How does a small helical protein hold on to a surface that mixes oily side chains with charged ones? It must cover the nonpolar groups without crowding them, and offer the charges either a partner or access to water. That was the problem posed by the transcriptional regulator MraZ from Chloroflexota. All the structures here were modelled, and every statement about binding rests on calculation, with no experiment behind it.

The target sequence: MFIGTFEHNIDEKSRITLPVKFREQLSDGAYIIGGFDRNLIILPSAKFDALAKKVNALSLGDPEARDLQRRIFEHASEVEFDKSGRFILPPTLRKLAHLDNEVTVVGTGEKIEIWSPSLLAEKDARFDEPNAAAELASKYDLSF

The starting binder: SEEVERRREGMQRLIKRLLRSLQEEIEEGEDLSEEDKSFIEWIKEFLIQFGESYVERLEEEAQ

Computed backbone of the complex, before any changes:
Amino acid sequence: MFIGTFEHNIDEKSRITLPVKFREQLSDGAYIIGGFDRNLIILPSAKFDALAKKVNALSLGDPEARDLQRRIFEHASEVEFDKSGRFILPPTLRKLAHLDNEVTVVGTGEKIEIWSPSLLAEKDARFDEPNAAAELASKYDLSF
Amino acid sequence: SEEVERRREGMQRLIKRLLRSLQEEIEEGEDLSEEDKSFIEWIKEFLIQFGESYVERLEEEAQ
Repeated sequence: MFIGTFEHNIDEKSRITLPVKFREQLSDGAYIIGGFDRNLIILPSAKFDALAKKVNALSLGDPEARDLQRRIFEHASEVEFDKSGRFILPPTLRKLAHLDNEVTVVGTGEKIEIWSPSLLAEKDARFDEPNAAAELASKYDLSF
Repeated sequence: SEEVERRREGMQRLIKRLLRSLQEEIEEGEDLSEEDKSFIEWIKEFLIQFGESYVERLEEEAQ
């Protein structure tokens, strides 16, 4: 369970750390992928593998399935922590999320998000609007 | 445009199909731990968010 918001920096070697409480939950490995907004997502390897298994079972003849597969795997990178608890953030992911030298690390339950502080603030302003979350959930009929 | 609408509907159908399959796995899985069910619920949330991002990108490209 990843909980909380933390401010960190990317150093001149493109390295970033995560809170100790988050790193402890990633001891069996982790992947970083492009997020849903202009952000990044870090997943424990078990969750990434489960997601990949479901997505890889999709029919290759379905163009939308190929788009989903490309989105998940195209920029996926394994997260390897050094002795000081930092990992190298790939340049392509850094560019995708518009990251300069400051980042906000957010725990959202089952995943970790990495944000530009200004883009997160922009996103939060939109999310504070009434009914935004309820409207999003209703589009897919979460009860099935 | 008509092409954008077609792609949007195709992705929404794919996501809905995947969500249904994952829900069935939770309901039919006699050997699933609570941790396994939690992972499947997380995958459902991930796919919903991906679908919304996909739609937003299509709408931006159409402008």

The binder met the target with two helices. The first lay against the target's Lys54, Leu58 and Leu68, while the second crossed a nonpolar patch that included Phe36, Leu51 and Ile72. Each mutant was built on the best design so far, the parent, and compared with it.

The first swap was phenylalanine 50 to isoleucine, in the binder's second helix, where the ring had rested on the target's Phe36, Leu68 and Arg71. Predicted affinity rose. Isoleucine kept those neighbors and added Ile72, suggesting that a compact, branched side chain settled more easily into this patch. Contacts also appeared between the first helix and the target's C-terminal tail, and this mutant became the parent.

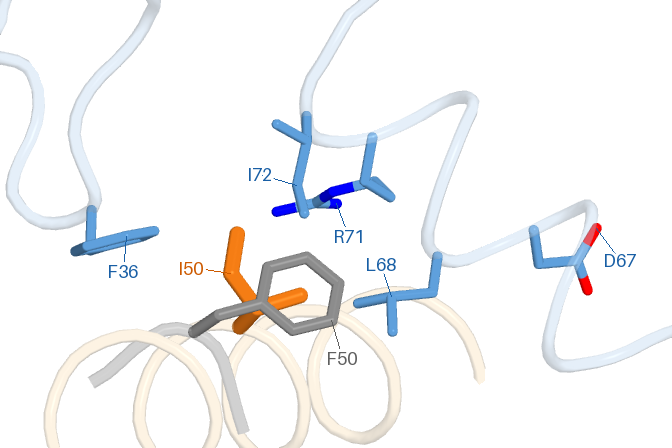
Phenylalanine 50 to isoleucine, with the old side chain in gray, the new one in orange, and target residues including Phe36, Leu68, Arg71 and Ile72 in blue. Dashes in these pictures mark polar contacts in a single prediction; a bond that most other predictions lack is treated as absent in the text.

Leucine 22 to isoleucine altered a first-helix residue that leaned on the target's Lys54. The calculation disfavored it. Isoleucine still touched that lysine, so the contacts offered little explanation, although branching close to the backbone generally suits a helix less well. Leucine stayed.

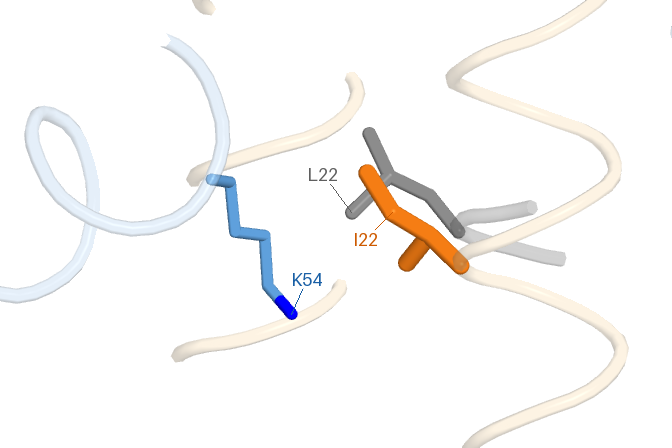
Leucine 22 to isoleucine, beside the target's Lys54.

In the second helix, isoleucine 43 to methionine changed another residue that lay against the target's Lys54 in the parent. This swap was predicted to boost binding, and it was carried forward. Methionine contacted the target's Leu51 instead. Its flexible, unbranched chain plausibly reached nonpolar surface that the stiffer isoleucine could not.

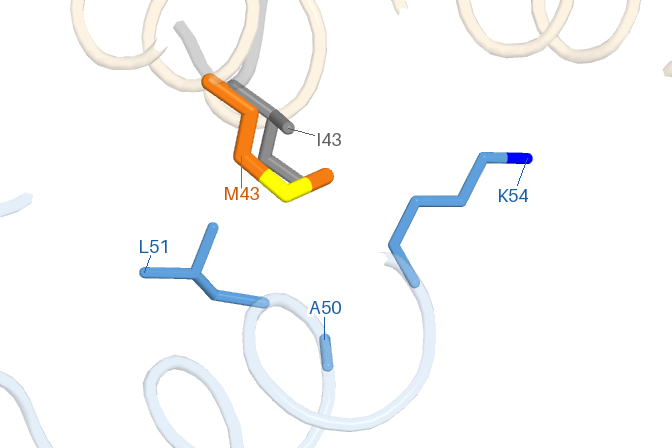
Isoleucine 43 to methionine, with the target's Ala50, Leu51 and Lys54.

Near the binder's N terminus, arginine 7 to tryptophan replaced a residue that only grazed the target's Glu64. The mutant underperformed in silico and was set aside. The ring did lie against the target's Pro63 and Glu64, but contacts with the tail were rearranged, and those from the first helix to Phe144 disappeared. A positive charge may simply have suited this acidic edge better.

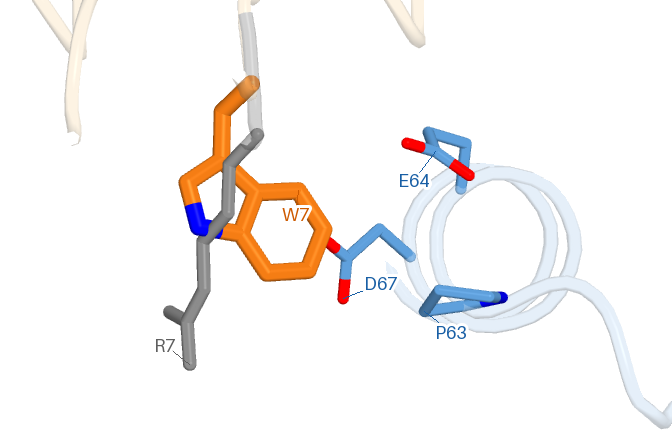
Arginine 7 to tryptophan, near the target's Pro63, Glu64 and Asp67.

Next came tryptophan 42 to glutamate, at a second-helix position that covered the target's Leu43 and Lys111. The predicted effect was negative. Glutamate lay against the target's Glu110 instead, and the binder's Phe46 lost touch with Ile72. Uncovering a leucine while bringing two acids together was the likely cost, and tryptophan was retained.

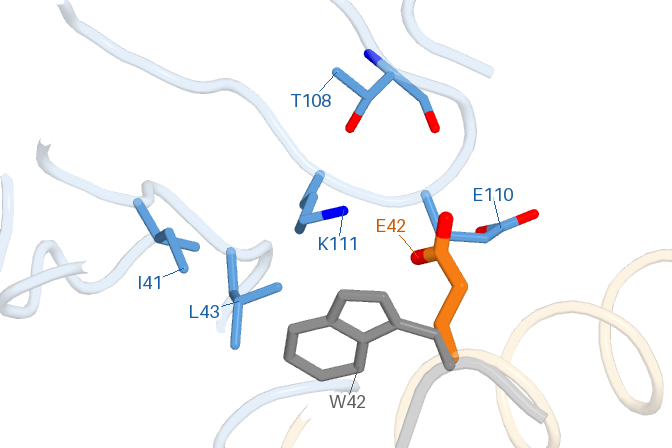
Tryptophan 42 to glutamate, with the target's Leu43, Glu110 and Lys111.

Glycine 51 to tryptophan put a large side chain where the second helix had only brushed the target's Phe144. Predicted affinity fell, so glycine remained. The ring met the target's Tyr140 and Leu142, and new polar contacts formed nearby, but the first helix let go of Phe144. The added bulk seemed to reposition the tail, trading one set of contacts for another.

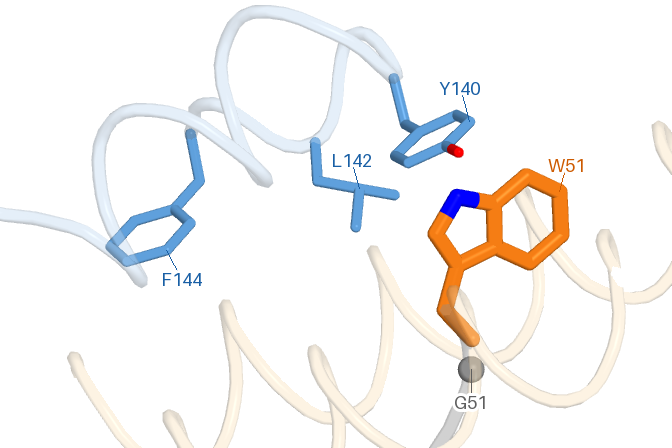
Glycine 51 to tryptophan, among the target's Tyr140, Leu142 and Phe144.

One mutant combined leucine 22 to isoleucine with glutamate 52 to aspartate. The old residues touched the target's Lys54 and Phe144, respectively. Together the swaps were predicted to diminish binding, and the parent stood. Ile22 still met the lysine, whereas the shorter Asp52 had no lasting partner. Because isoleucine had already been disfavored alone, the aspartate could not be assigned the blame.

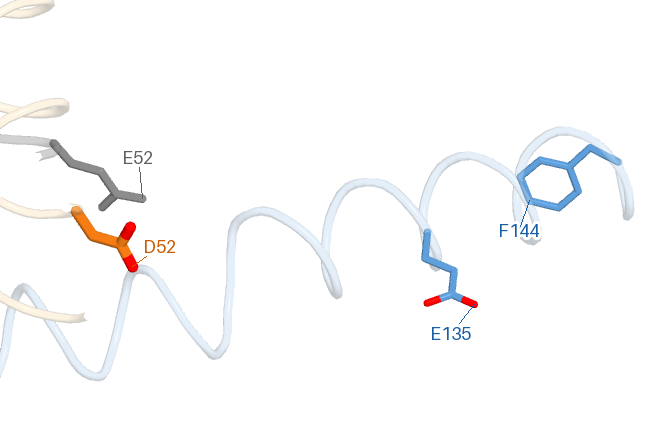
Glutamate 52 to aspartate, near the target's Glu135 and Phe144.

Serine 21 to alanine removed a first-helix hydroxyl that hydrogen-bonded to the target's Lys54. Predicted affinity hardly moved, and serine was kept. Alanine made no persistent contact, so the bond was apparently worth little, perhaps because water could replace it, or because alanine's preference for helices made up the difference.

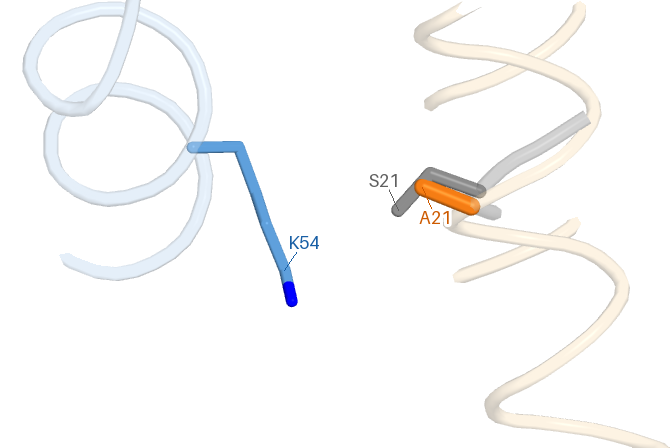
Serine 21 to alanine, beside the target's Lys54.

Phenylalanine 39 to methionine was then paired with glutamate 52 to aspartate, both in the second helix. The ring had lain on the target's Lys47 and Glu110, and the glutamate on Phe144. This mutant outperformed the parent in silico and replaced it, with both swaps carried forward.

The binder shifted its pose. Met39 lay along the target's Ala46, Lys47 and Ala50, while Asp52 again had no lasting partner. The binder's Leu18 picked up Lys54 and its Trp42 picked up Lys47 and Glu110, as several tail contacts vanished. A pliable methionine may have let the helices seat better, but this comparison could not separate the two swaps.

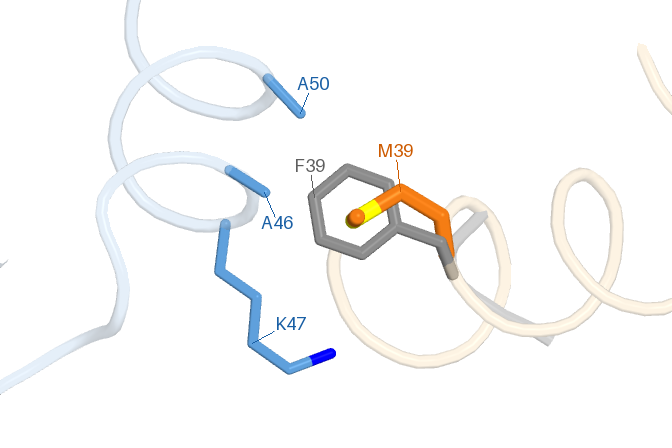
Phenylalanine 39 to methionine, with the old binder laid onto the new pose, beside the target's Ala46, Lys47 and Ala50.

Methionine 43 to tyrosine changed a residue that now rested on the target's Ala50. Predicted affinity fell sharply, and methionine stayed. Tyrosine touched Ala50, Leu51 and Lys54, but the binder's Leu18 and Ser21 lost Lys54, and its Met39 lost Ala50. The rigid ring probably wedged its neighbors away. Taken with the earlier isoleucine, this suggested a space best filled by something slender and flexible.

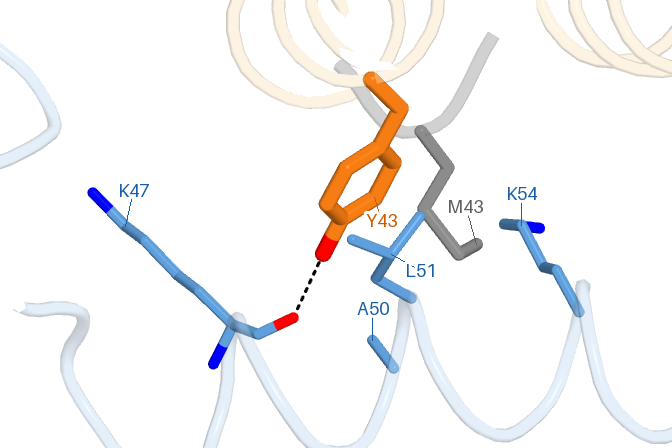
Methionine 43 to tyrosine, with the target's Lys47, Ala50, Leu51 and Lys54.

Glutamate 41 to arginine reversed a charge on the second helix, at a position with no regular target contact. The calculation was essentially indifferent, and the parent was unchanged. Arginine found no partner either, as might be expected of a side chain facing solvent.

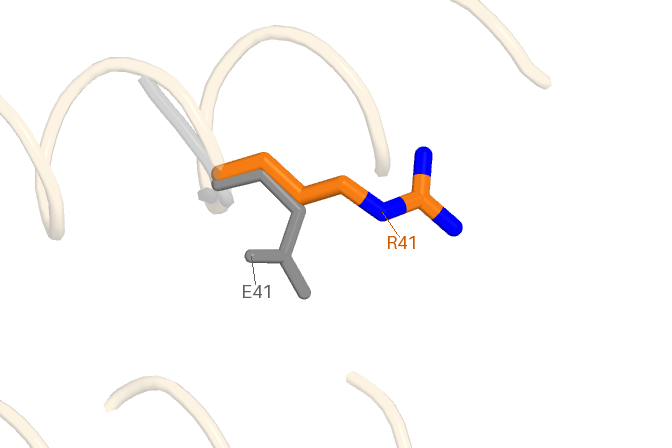
Glutamate 41 to arginine, with no target residue close enough to be drawn.

Lysine 16 to arginine came together with glutamine 49 to glutamate. The lysine, in the first helix, had no stable target contact by this point, while the glutamine, in the second, lay on the target's Phe36. The predicted effect was neutral, and neither swap was adopted. Arg16 remained free and Glu49 still met Phe36, presumably through the carbon chain it shares with glutamine.

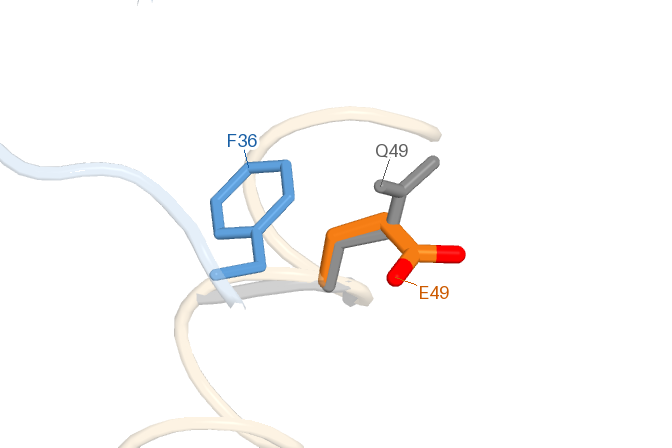
Glutamine 49 to glutamate, against the target's Phe36.

Another mutant joined lysine 16 to arginine with methionine 39 to phenylalanine. The lysine was unengaged, and the methionine spanned the target's Ala46, Lys47 and Ala50. The calculation strongly disfavored the pair, which was dropped. Arg16 reached the target's Tyr140 and hydrogen-bonded to its backbone, while Phe39 kept Lys47 and Ala50 but missed Ala46. Elsewhere, the binder's Leu18 lost Lys54, Phe46 lost Leu43, and Ser53 lost its bond to Arg71. The ring may have unsettled the interface, although two things had changed at once.

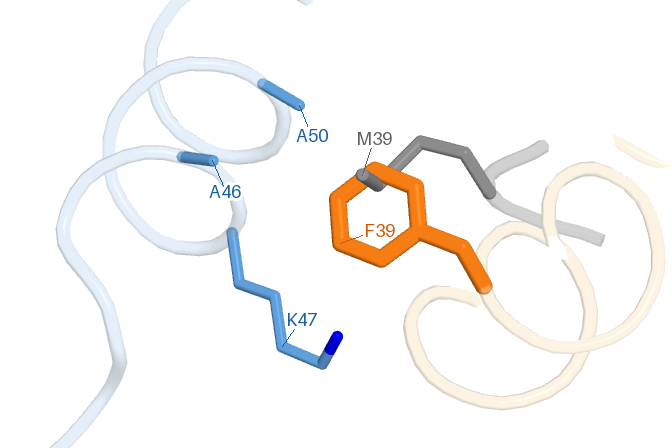
Methionine 39 to phenylalanine, beside the target's Ala46, Lys47 and Ala50.

Arginine 17 to glutamine and tyrosine 54 to arginine changed one residue in each helix. The arginine had formed a salt bridge with the target's Asp62, and the tyrosine had lain against Asp67 and hydrogen-bonded to it. The predicted effect was heavily negative, so the parent was kept. The pose shifted, Gln17 scarcely reached Asp62, and Arg54 held on to nothing consistently. Losing both attachments probably loosened this side of the interface, but their separate shares were unknown.

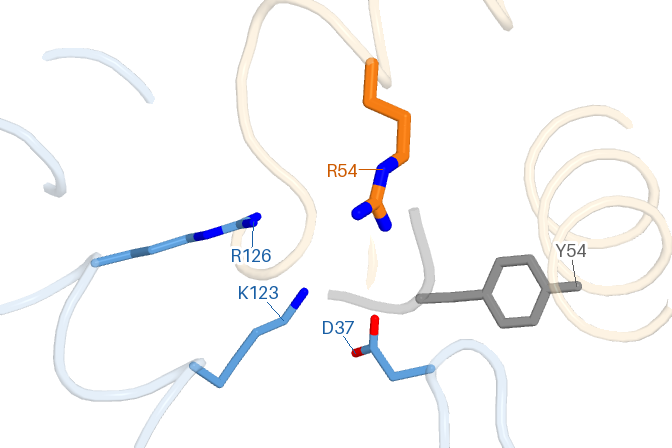
Tyrosine 54 to arginine, with the old binder laid onto the new pose, near the target's Asp37, Lys123 and Arg126.

Lysine 16 to arginine was also tried alone, again replacing a residue with no settled partner. Predicted affinity held about level, and lysine stayed. The arginine likewise made no lasting contact. Its neutrality here pointed to phenylalanine as the main cause of the large drop when the two were combined, strengthening the case for methionine at binder position 39.

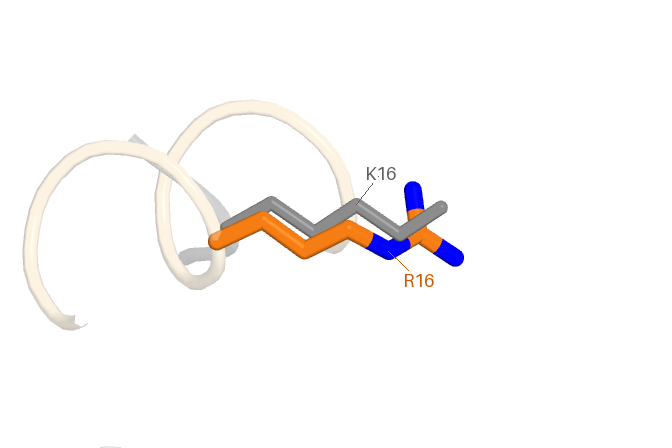
Lysine 16 to arginine, with no target residue near enough to appear.

Tyrosine 54 to phenylalanine removed just the hydroxyl from the binder residue that both covered and hydrogen-bonded to the target's Asp67. The mutant performed much like its parent in silico and did not replace it. The ring still lay on Asp67, which the binder's Met11 now touched too. The hydrogen bond therefore looked dispensable with the ring in place.

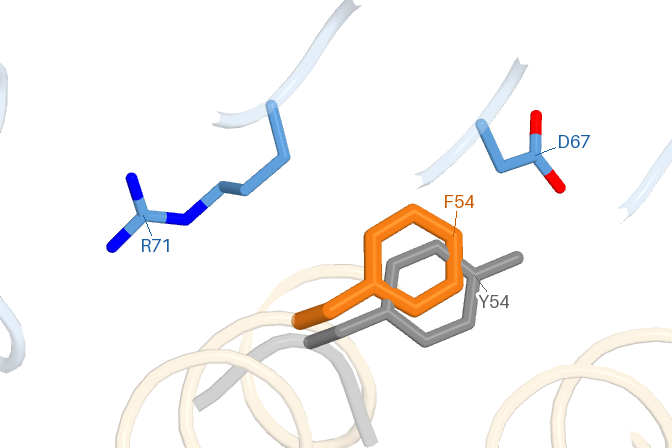
Tyrosine 54 to phenylalanine, with the target's Asp67 and Arg71.

Glutamine 49 to methionine made the binder's side chain on the target's Phe36 nonpolar. There was little change in predicted binding, and glutamine was retained. Methionine met the same ring and gained nothing else. As with glutamate, a chain of similar length seemed sufficient, whatever its polarity.

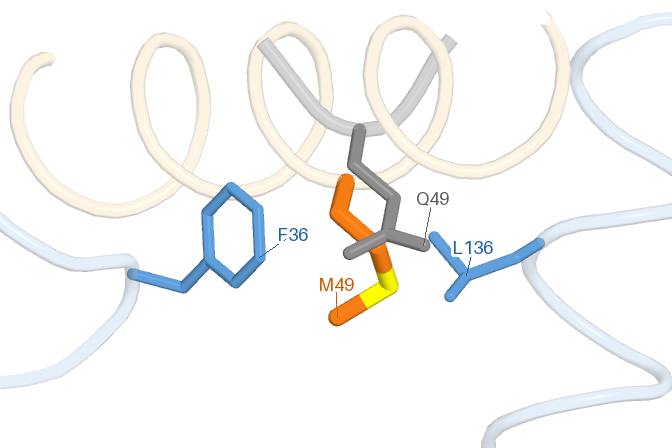
Glutamine 49 to methionine, near the target's Phe36 and Leu136.

The best design overall carried phenylalanine 39 to methionine, isoleucine 43 to methionine, phenylalanine 50 to isoleucine and glutamate 52 to aspartate. It far outperformed the starting binder in silico, and its interface was predicted with confidence.

Its sequence: SEEVERRREGMQRLIKRLLRSLQEEIEEGEDLSEEDKSMIEWMKEFLIQIGDSYVERLEEEAQ

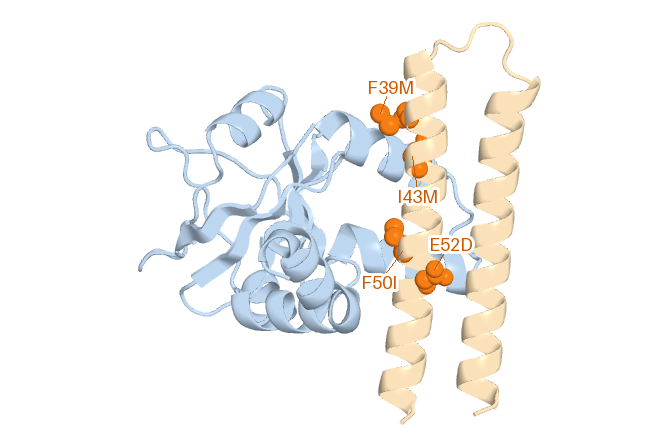
The final complex, with the target in pale blue, the binder in pale orange, and side chains that differ from the start as orange spheres.

What, then, did this target want? The predictions favored a closely fitted nonpolar face on the binder's second helix: flexible methionines at 39 and 43 along the target helix bearing Ala50, a compact isoleucine at 50 among the target's Phe36, Leu68 and Ile72, and tryptophan at 42 over its Leu43. The binder's Phe46 and Leu14 also made broad nonpolar contacts, though neither was varied.

At the rim, the predictions favored leucine at binder position 22, and keeping Arg17 opposite the target's Asp62 together with an aromatic ring at 54. Binder positions 16, 21, 41 and 49 tolerated the swaps tried, and Asp52 showed no benefit of its own. The calculations argued against aromatic rings at 39, 43 and 50, an acid at 42, and tryptophan at 7 or 51. Fit appeared to matter more than bulk, since a larger side chain could touch more of the target and still lower predicted affinity.